# Reading a Nanobody Interface on ThiS

The surface covered here is a patch of exposed strands and the loops beside them. Greasy side chains form its middle, acidic residues line much of its edge, and a stretch of exposed backbone offers hydrogen bonds. It belongs to the thiamine biosynthesis protein ThiS from Bacillaceae, a small sulfur carrier protein. The binder is a nanobody, which meets it with three variable loops (CDR1 to CDR3) and part of its framework. Both chains are numbered sequentially from their first residue.

Target, ThiS: MKLKINGDVVQVPDALKSVKELLEHLKLNDQIIIAEVNEEIIQNEKQNNTQIKENDKIELVRFVGGG

Starting nanobody: EVQLQASGGGLVQPGGSLRLSCAASGISISNYAMSWYRQAPGKQREVVATITRSGNTIYQDSVEGRFTISRDMAKNTVYLQMNSLKPEDTAVYFCNAQKYSGGFIDYWGQGTQVTVSS

Predicted starting complex, target first:
């Protein structure tokens, strides 16, 4: 499936179902990542339960320095 | 060349206000998540406020309700309005621009000193 990640079109496996699975696919699972899906900030505890789909607009933000 | 020029710091009494500015050149802030960080003496740098590309804002709990991050796209400038300042807000404040494109890229400004003291 295609996602729009921080303005870039990115091809990812169709098997990815959630924001957390996307972060694991991108190798970001060991960092504190704020995800925004279709202009809505996803609370950290909801990342496992937030589904992703074709053409979703995703924004990823990392806080530097333990933040 | 990317530059983030932070300004607006100073000495202020408790309860006072300051407005920090971060003027960007070499990038358009509309393409970046913009953040303010601070670092107090002997402490680790910490994020204070973030405005995402879509305009959502995120605040550290200790400043929520007192600080407001905003941006002016025409001036390519990000602001931090700091109200009800406390001595524990004393720190060097840094502007950050962040992009994700196959990895995270961060640009940092020089810090501006904020001192809250009687």
């Amino acid at each position: 499936m295609k996602l729009k990640i921080n303005g870039d079109v990115v091809q990812v496996p169709d098997a990815l179902k959630s924001v957390k699975e996307l972060l694991e696919h991108l190798k970001l699972n060991d960092q504190i990542i704020i995800a925004e899906v279709n202009e809505e900030i996803i609370q950290n505890e909801k990342q496992n339960n937030t589904q992703i789909k074709e053409n979703d607009k995703i924004e990823l933000v990392r806080f530097v320095g333990g933040g | 060349e990317v530059q983030l020029q932070a300004s607006g710091g100073g000495l202020v009494q408790p309860g006072g206000s300051l407005r920090l500015s971060c003027a960007a050149s070499g990038i358009s802030i509309s393409n970046y998540a913009m953040s303010w960080y601070r670092q107090a003496p002997g402490k680790q740098r910490e994020v204070v406020a973030t405005i995402t590309r879509s305009g959502n804002t995120i605040y550290q709990d200790s400043v929520e309700g007192r600080f407001t991050i905003s941006r002016d796209m025409a001036k390519n400038t990000v602001y931090l309005q700091m109200n009800s300042l406390k001595p524990e807000d004393t720190a060097v404040y840094f502007c950050n621009a962040q992009k994700y494109s196959g990895g995270f890229i961060d640009y940092w400004g020089q810090g501006t000193q904020v001192t809250v003291s009687s």

The structures and rankings described below all came from computation; none was measured, and whether any of these designs really binds is unknown.

In the starting model, CDR2 residues T50 and I58 lay over the target's hydrophobic I34, I41 and F63, while T52, R53, S54 and N56 faced its acidic E36, E39 and E59. From CDR3, Y100 and F104 covered L28 and L60, Q98 bonded to the backbone of R62, S101 bonded to D8, and D106 formed a salt bridge with R62. Framework residues Y37, V47 and W108 met F63 and V64. Each variant below carried one substitution, made in the current lead, which at first was the starting design.

## 1. I58N

I58N, in CDR2, ranked worse than the starting design, which remained the current lead. I58 had packed against the target's I34, I41 and F63; N58 kept only the contact with I34. A likely reason is polarity: asparagine's amide is poorly suited to a hydrophobic cluster that isoleucine can fill.

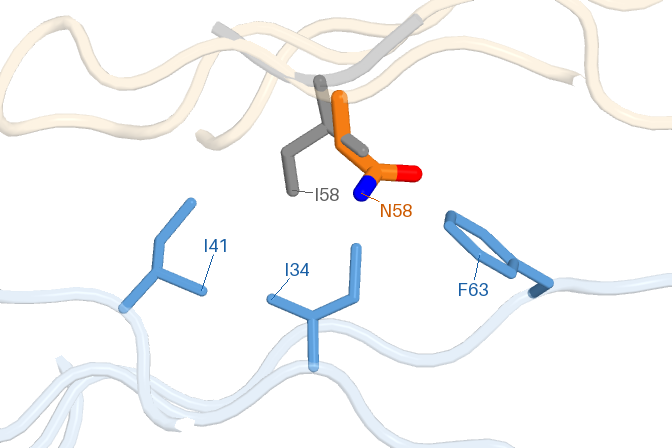
Close-up of I58N, with the old side chain in gray, the new one in orange and target residues I34, I41 and F63 in blue. Here and below, any dashes link polar atoms that lie close in one sampled model; only those that persist from model to model count as bonds in the text.

## 2. S54L

With S54L, also in CDR2, the ranking was about the same, and the substitution was not carried forward. S54 had hydrogen-bonded to the target's E36 and touched E39. L54 gave up that bond and lay against E36, K57 and E59 instead, while the neighboring R53 lost its bond to the backbone of N6. The new nonpolar contacts may have roughly offset the lost polar ones.

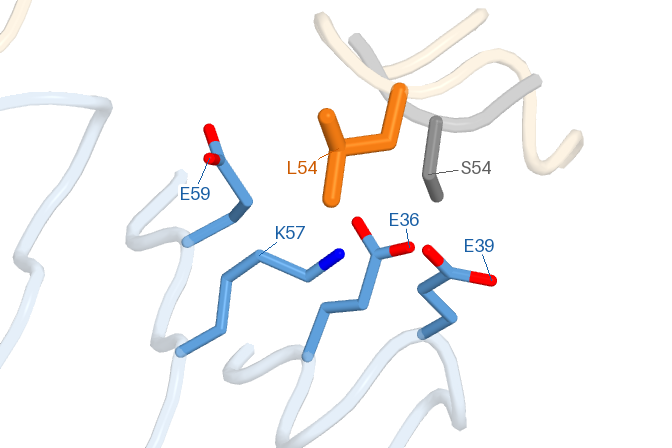
Close-up of S54L, showing target residues E36, E39, K57 and E59.

## 3. Y100R

Y100R, in CDR3, ranked better than the starting design and became the current lead. Y100 had spread over the target's I5, N6, L26, L28 and L60, whereas R100 touched only N6. The contact list therefore does not explain the gain. One possibility is charge: arginine brings a positive group to a target surface rich in acidic residues, though no salt bridge from R100 appeared in this model.

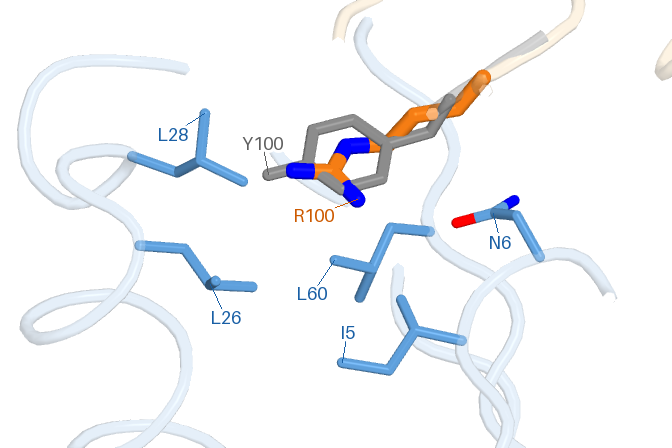
Close-up of Y100R, showing target residues I5, N6, L26, L28 and L60.

## 4. Q98D

Predicted binding was much weaker for Q98D, so the Y100R design stayed the current lead. Q98, in CDR3, had used its side chain to hydrogen-bond to the backbone of the target's R62 while resting against that residue. D98 lost the bond and kept only a marginal contact. Elsewhere, Y37 let go of V64 and the salt bridge between R53 and E59 disappeared, although V47 gained contact with V64. The shorter, negatively charged side chain apparently could not stand in for the neutral amide.

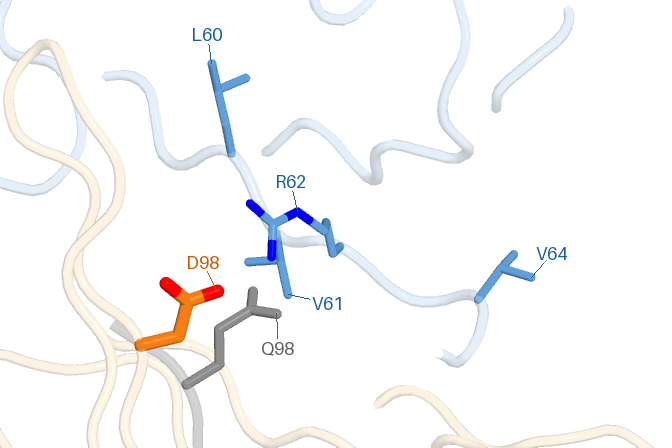
Close-up of Q98D, showing target residues L60, V61, R62 and V64.

## 5. R53K

R53K, in CDR2, left the ranking essentially unchanged, and the current lead was kept. R53 had met the target's E59 through both packing and a salt bridge, and K53 did the same. Both side chains are long and positively charged, which probably explains why they were interchangeable here.

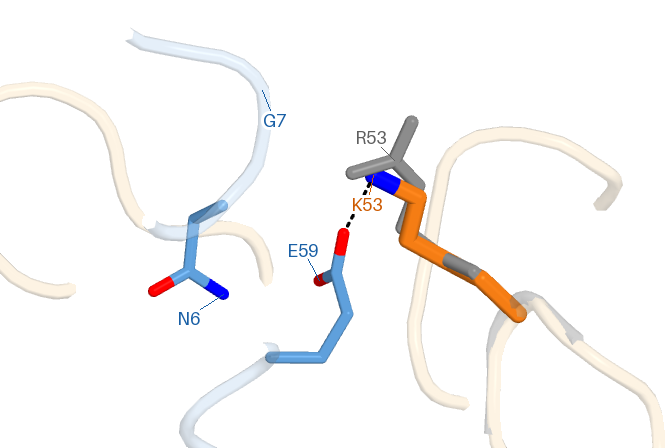
Close-up of R53K, showing target residues N6, G7 and E59.

## 6. N56R

No clear change in rank followed N56R, another CDR2 substitution, and the current lead stood. N56 had hydrogen-bonded to the target's E36 and to the backbone of E39, and had rested on I41. R56 kept the backbone bond and the I41 contact, and exchanged the bond to E36 for a salt bridge with E39. Arginine's charge suits this acidic edge, but the gain may simply have balanced what was given up.

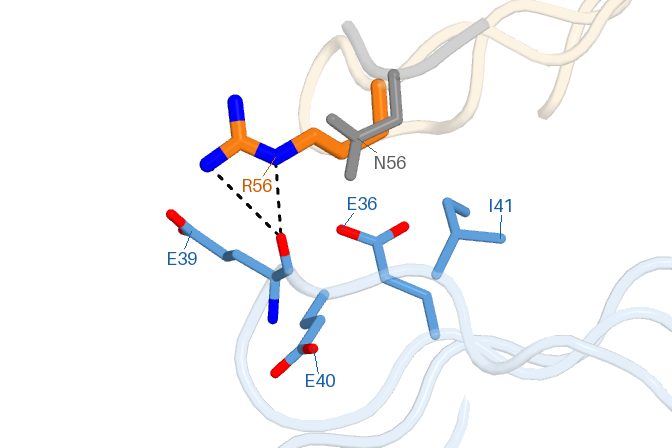
Close-up of N56R, showing target residues E36, E39, E40 and I41.

## 7. R100T

R100T ranked far worse than the current lead, which was retained. R100, introduced by Y100R, had touched the target's N6; T100 still did, and added a hydrogen bond from its own backbone to that residue. The losses lay elsewhere: R53 no longer packed against E59, S101 lost its bond to D8, and F104 drew away from I33. Threonine is shorter and uncharged, so losing arginine's reach and charge is a plausible cause.

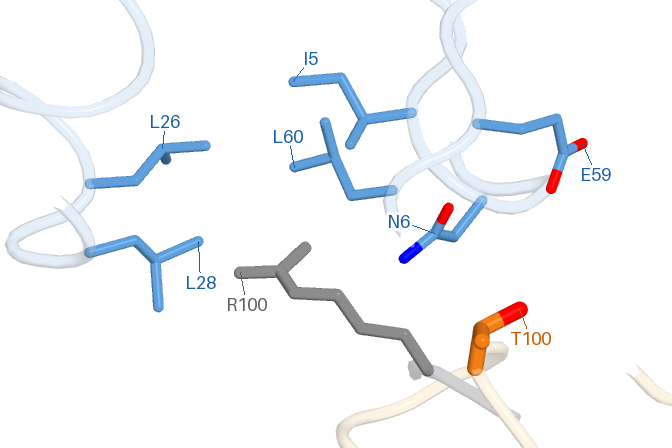
Close-up of R100T, showing target residues I5, N6, L26, L28, E59 and L60.

## 8. Q98N

Q98N ranked worse, and the current lead did not change. Asparagine carries the same amide as glutamine on a side chain one carbon shorter. N98 kept the hydrogen bond to the backbone of the target's R62 but lost the packing against it, and S101 lost its bond to D8. The shorter reach probably fitted this position less well, even with the amide preserved.

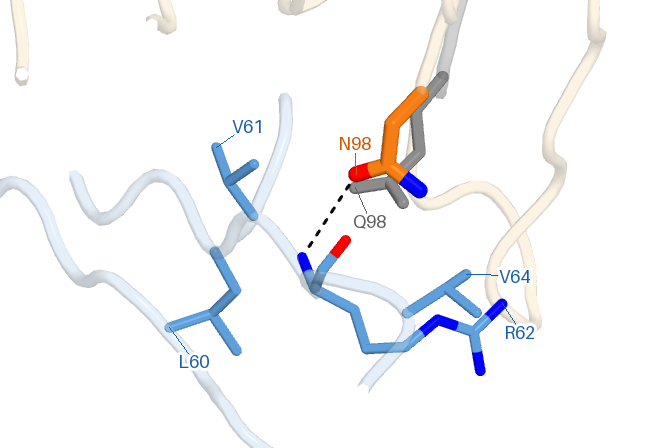
Close-up of Q98N, showing target residues L60, V61, R62 and V64.

## 9. F104L

For F104L, in CDR3, predicted binding was far weaker, and the current lead was kept. F104 had covered the target's L28, I33, L60, V61 and R62. Of these, L104 held only R62, while the backbone of nearby G102 gained a bond to D8. Leucine is also hydrophobic, so the likely shortfall was size: it lacks the broad aromatic ring that had spanned this patch.

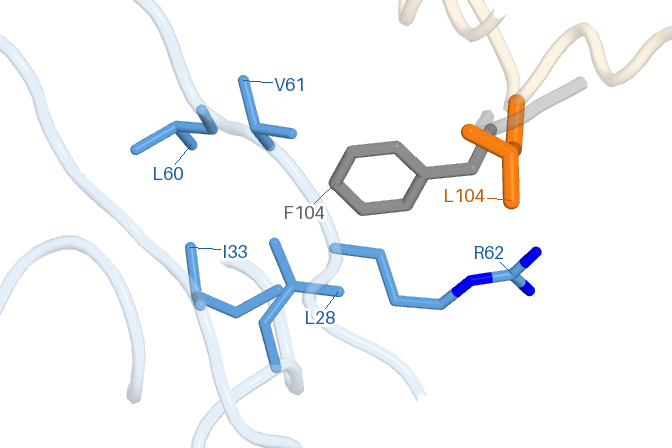
Close-up of F104L, showing target residues L28, I33, L60, V61 and R62.

## 10. R100F

R100F ranked far worse than the current lead, which stayed in place. Where R100 had touched only the target's N6, F100 reached I5, N6, L28 and L60, much of the ground once covered by Y100. More contact thus came with a poorer ranking. The loss of positive charge beside an acidic surface is a possible reason, and the contacts themselves offer no better one.

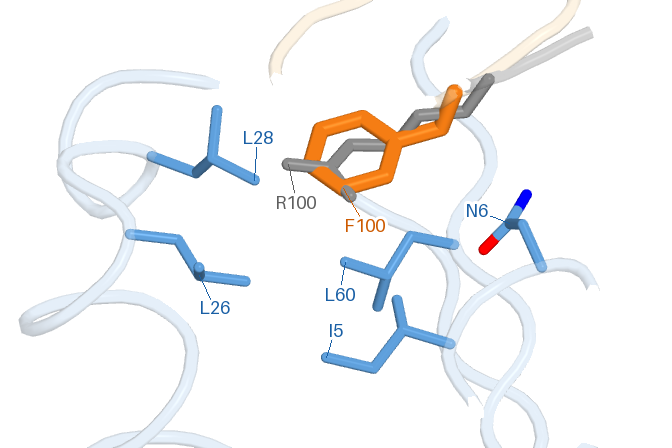
Close-up of R100F, showing target residues I5, N6, L26, L28 and L60.

## 11. T50I

T50I, in CDR2, ranked worse, leaving the current lead as it was. T50 had rested against the target's F63; I50 kept that contact and added V61. At the same time, Q98 lost its packing against R62. Isoleucine's added bulk may have disturbed the neighboring fit, but the contacts do not settle the matter.

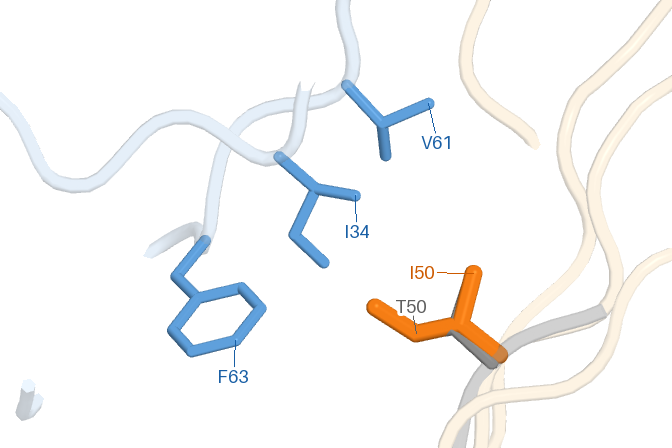
Close-up of T50I, showing target residues I34, V61 and F63.

## 12. Q98F

Q98F was predicted to bind far more weakly, and the current lead was retained. Q98's bond to the backbone of the target's R62 vanished, replaced by F98 packing against V61 and R62. F104 meanwhile lost I33, L60 and V61 and picked up Q31. A bulky ring with no hydrogen-bonding group seems to have cost both the polar link and F104's place on the hydrophobic patch.

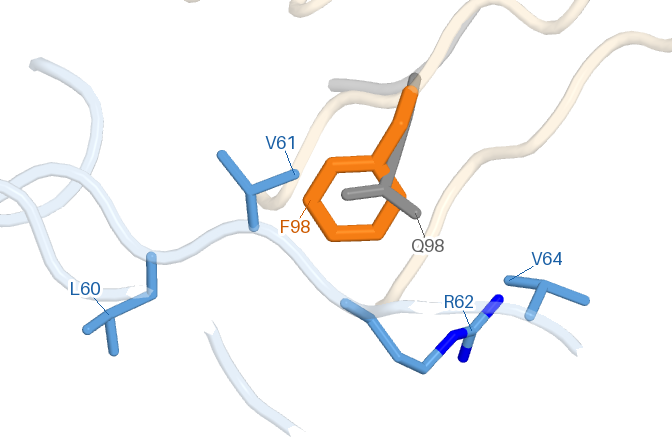
Close-up of Q98F, showing target residues L60, V61, R62 and V64.

## 13. T52Y

T52Y, in CDR2, ranked better than the current lead and replaced it, so the lead now carried both Y100R and T52Y. T52 had made a single hydrogen bond to the target's E36. Y52 instead bonded to the backbone of I34 and packed against E36, I41 and V61. Tyrosine's large ring and its hydroxyl plausibly suit a spot where hydrophobic side chains and exposed backbone lie together.

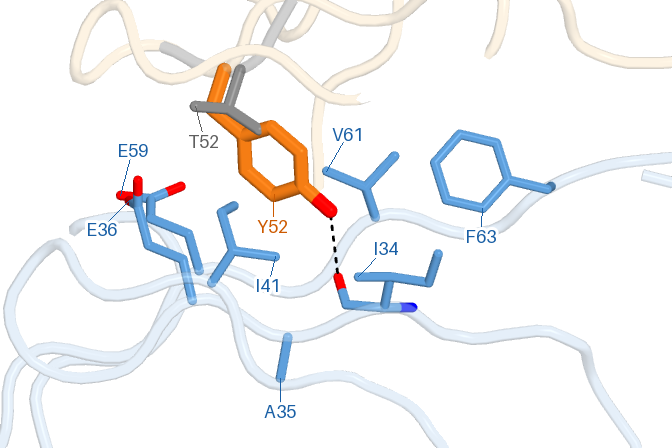
Close-up of T52Y, showing target residues I34, A35, E36, I41, E59, V61 and F63.

## 14. R100M

R100M ranked worse than the new lead, which was kept. R100 now touched both N6 and L60 of the target, and M100 touched the same two. The one listed loss was S101's hydrogen bond to D8. Methionine is long and flexible but uncharged, so the missing positive charge may again have mattered.

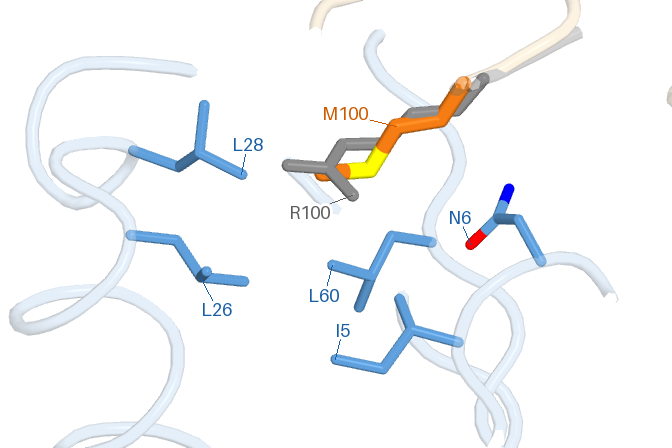
Close-up of R100M, showing target residues I5, N6, L26, L28 and L60.

## 15. S54P

S54P ranked far worse, and the current lead stood. S54 had bonded to the target's E36 and touched E39; P54 made no lasting contact with the target. Y52 shifted its bond from the backbone of I34 to E36 and left I41, and N56 lost its bond to the backbone of E39. R100 gained a salt bridge with E59, yet the ranking still fell. Proline's rigidity probably disturbed the CDR2 loop.

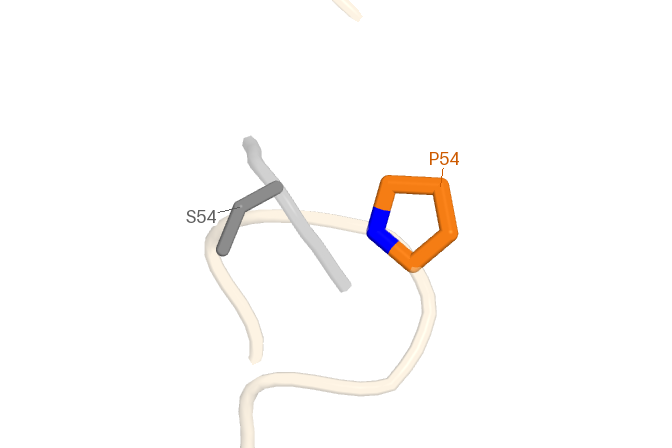
Close-up of S54P, with the old binder laid onto the new pose and no target residue close enough to be drawn.

## 16. Q98W

Q98W ranked far worse than the current lead, which remained unchanged. W98 packed against the target's L60, V61 and R62 but lost Q98's bond to the backbone of R62. R100 lost contact with L60, and F104 with both I33 and L60. The large ring system appears to have crowded its neighbors off the hydrophobic patch.

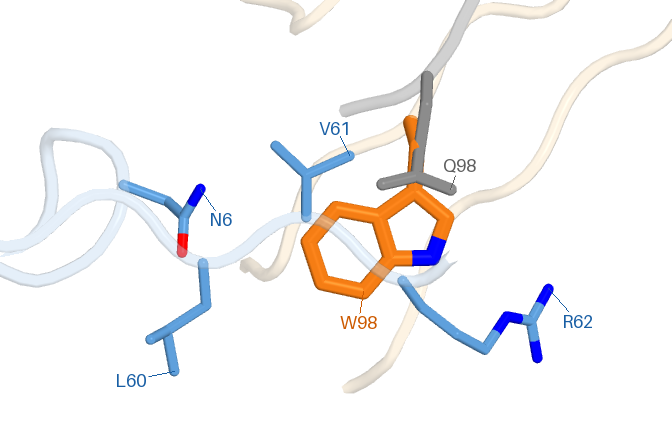
Close-up of Q98W, showing target residues N6, L60, V61 and R62.

## The final design

The best design overall was the lead carrying Y100R and T52Y, which ranked far better than the starting nanobody.

Final nanobody: EVQLQASGGGLVQPGGSLRLSCAASGISISNYAMSWYRQAPGKQREVVATIYRSGNTIYQDSVEGRFTISRDMAKNTVYLQMNSLKPEDTAVYFCNAQKRSGGFIDYWGQGTQVTVSS

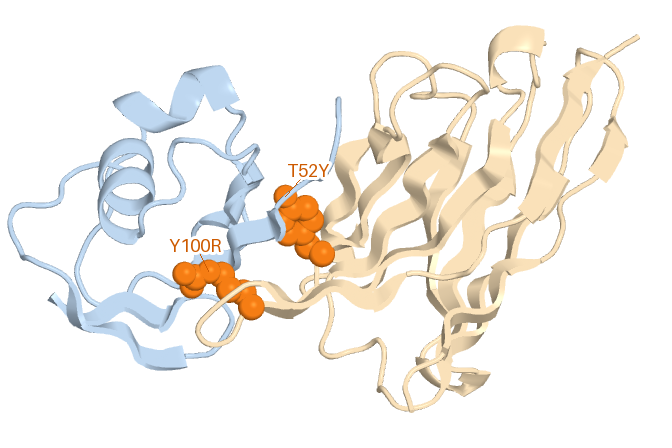
The whole final complex, with the target in pale blue, the binder in pale orange, and the substituted side chains Y52 and R100 as orange spheres.

## What this target wants from a binder

The predictions favor a binder that fills the hydrophobic middle of the patch and answers its acidic edge with polar or positive groups. F104 looks central: it spans L28, I33, L60 and V61, and leucine was too little. At 58, the one test favored a hydrophobic side chain over asparagine. Position 52 favored a large aromatic residue with a hydroxyl, while 50 did better with threonine than with isoleucine.

Position 98 was the most exacting. Glutamine outranked a shorter amide, an acid and two bulky aromatics, so both its length and its bond to the backbone of R62 seem worth keeping. At 100, arginine outranked tyrosine, threonine, phenylalanine and methionine. Positive charge is the simplest common thread, though the contacts do not prove it.

Along the acidic edge there was more freedom. Lysine matched arginine at 53, arginine matched asparagine at 56, and leucine matched serine at 54, where proline is best avoided. The contacts of Y37, S101, D106 and W108 were never tested by substitution, so their importance remains open. A wider caution is that extra contact alone did not bring a better ranking: the aromatics at 98 and phenylalanine at 100 touched more of the target's side chains and still ranked far lower.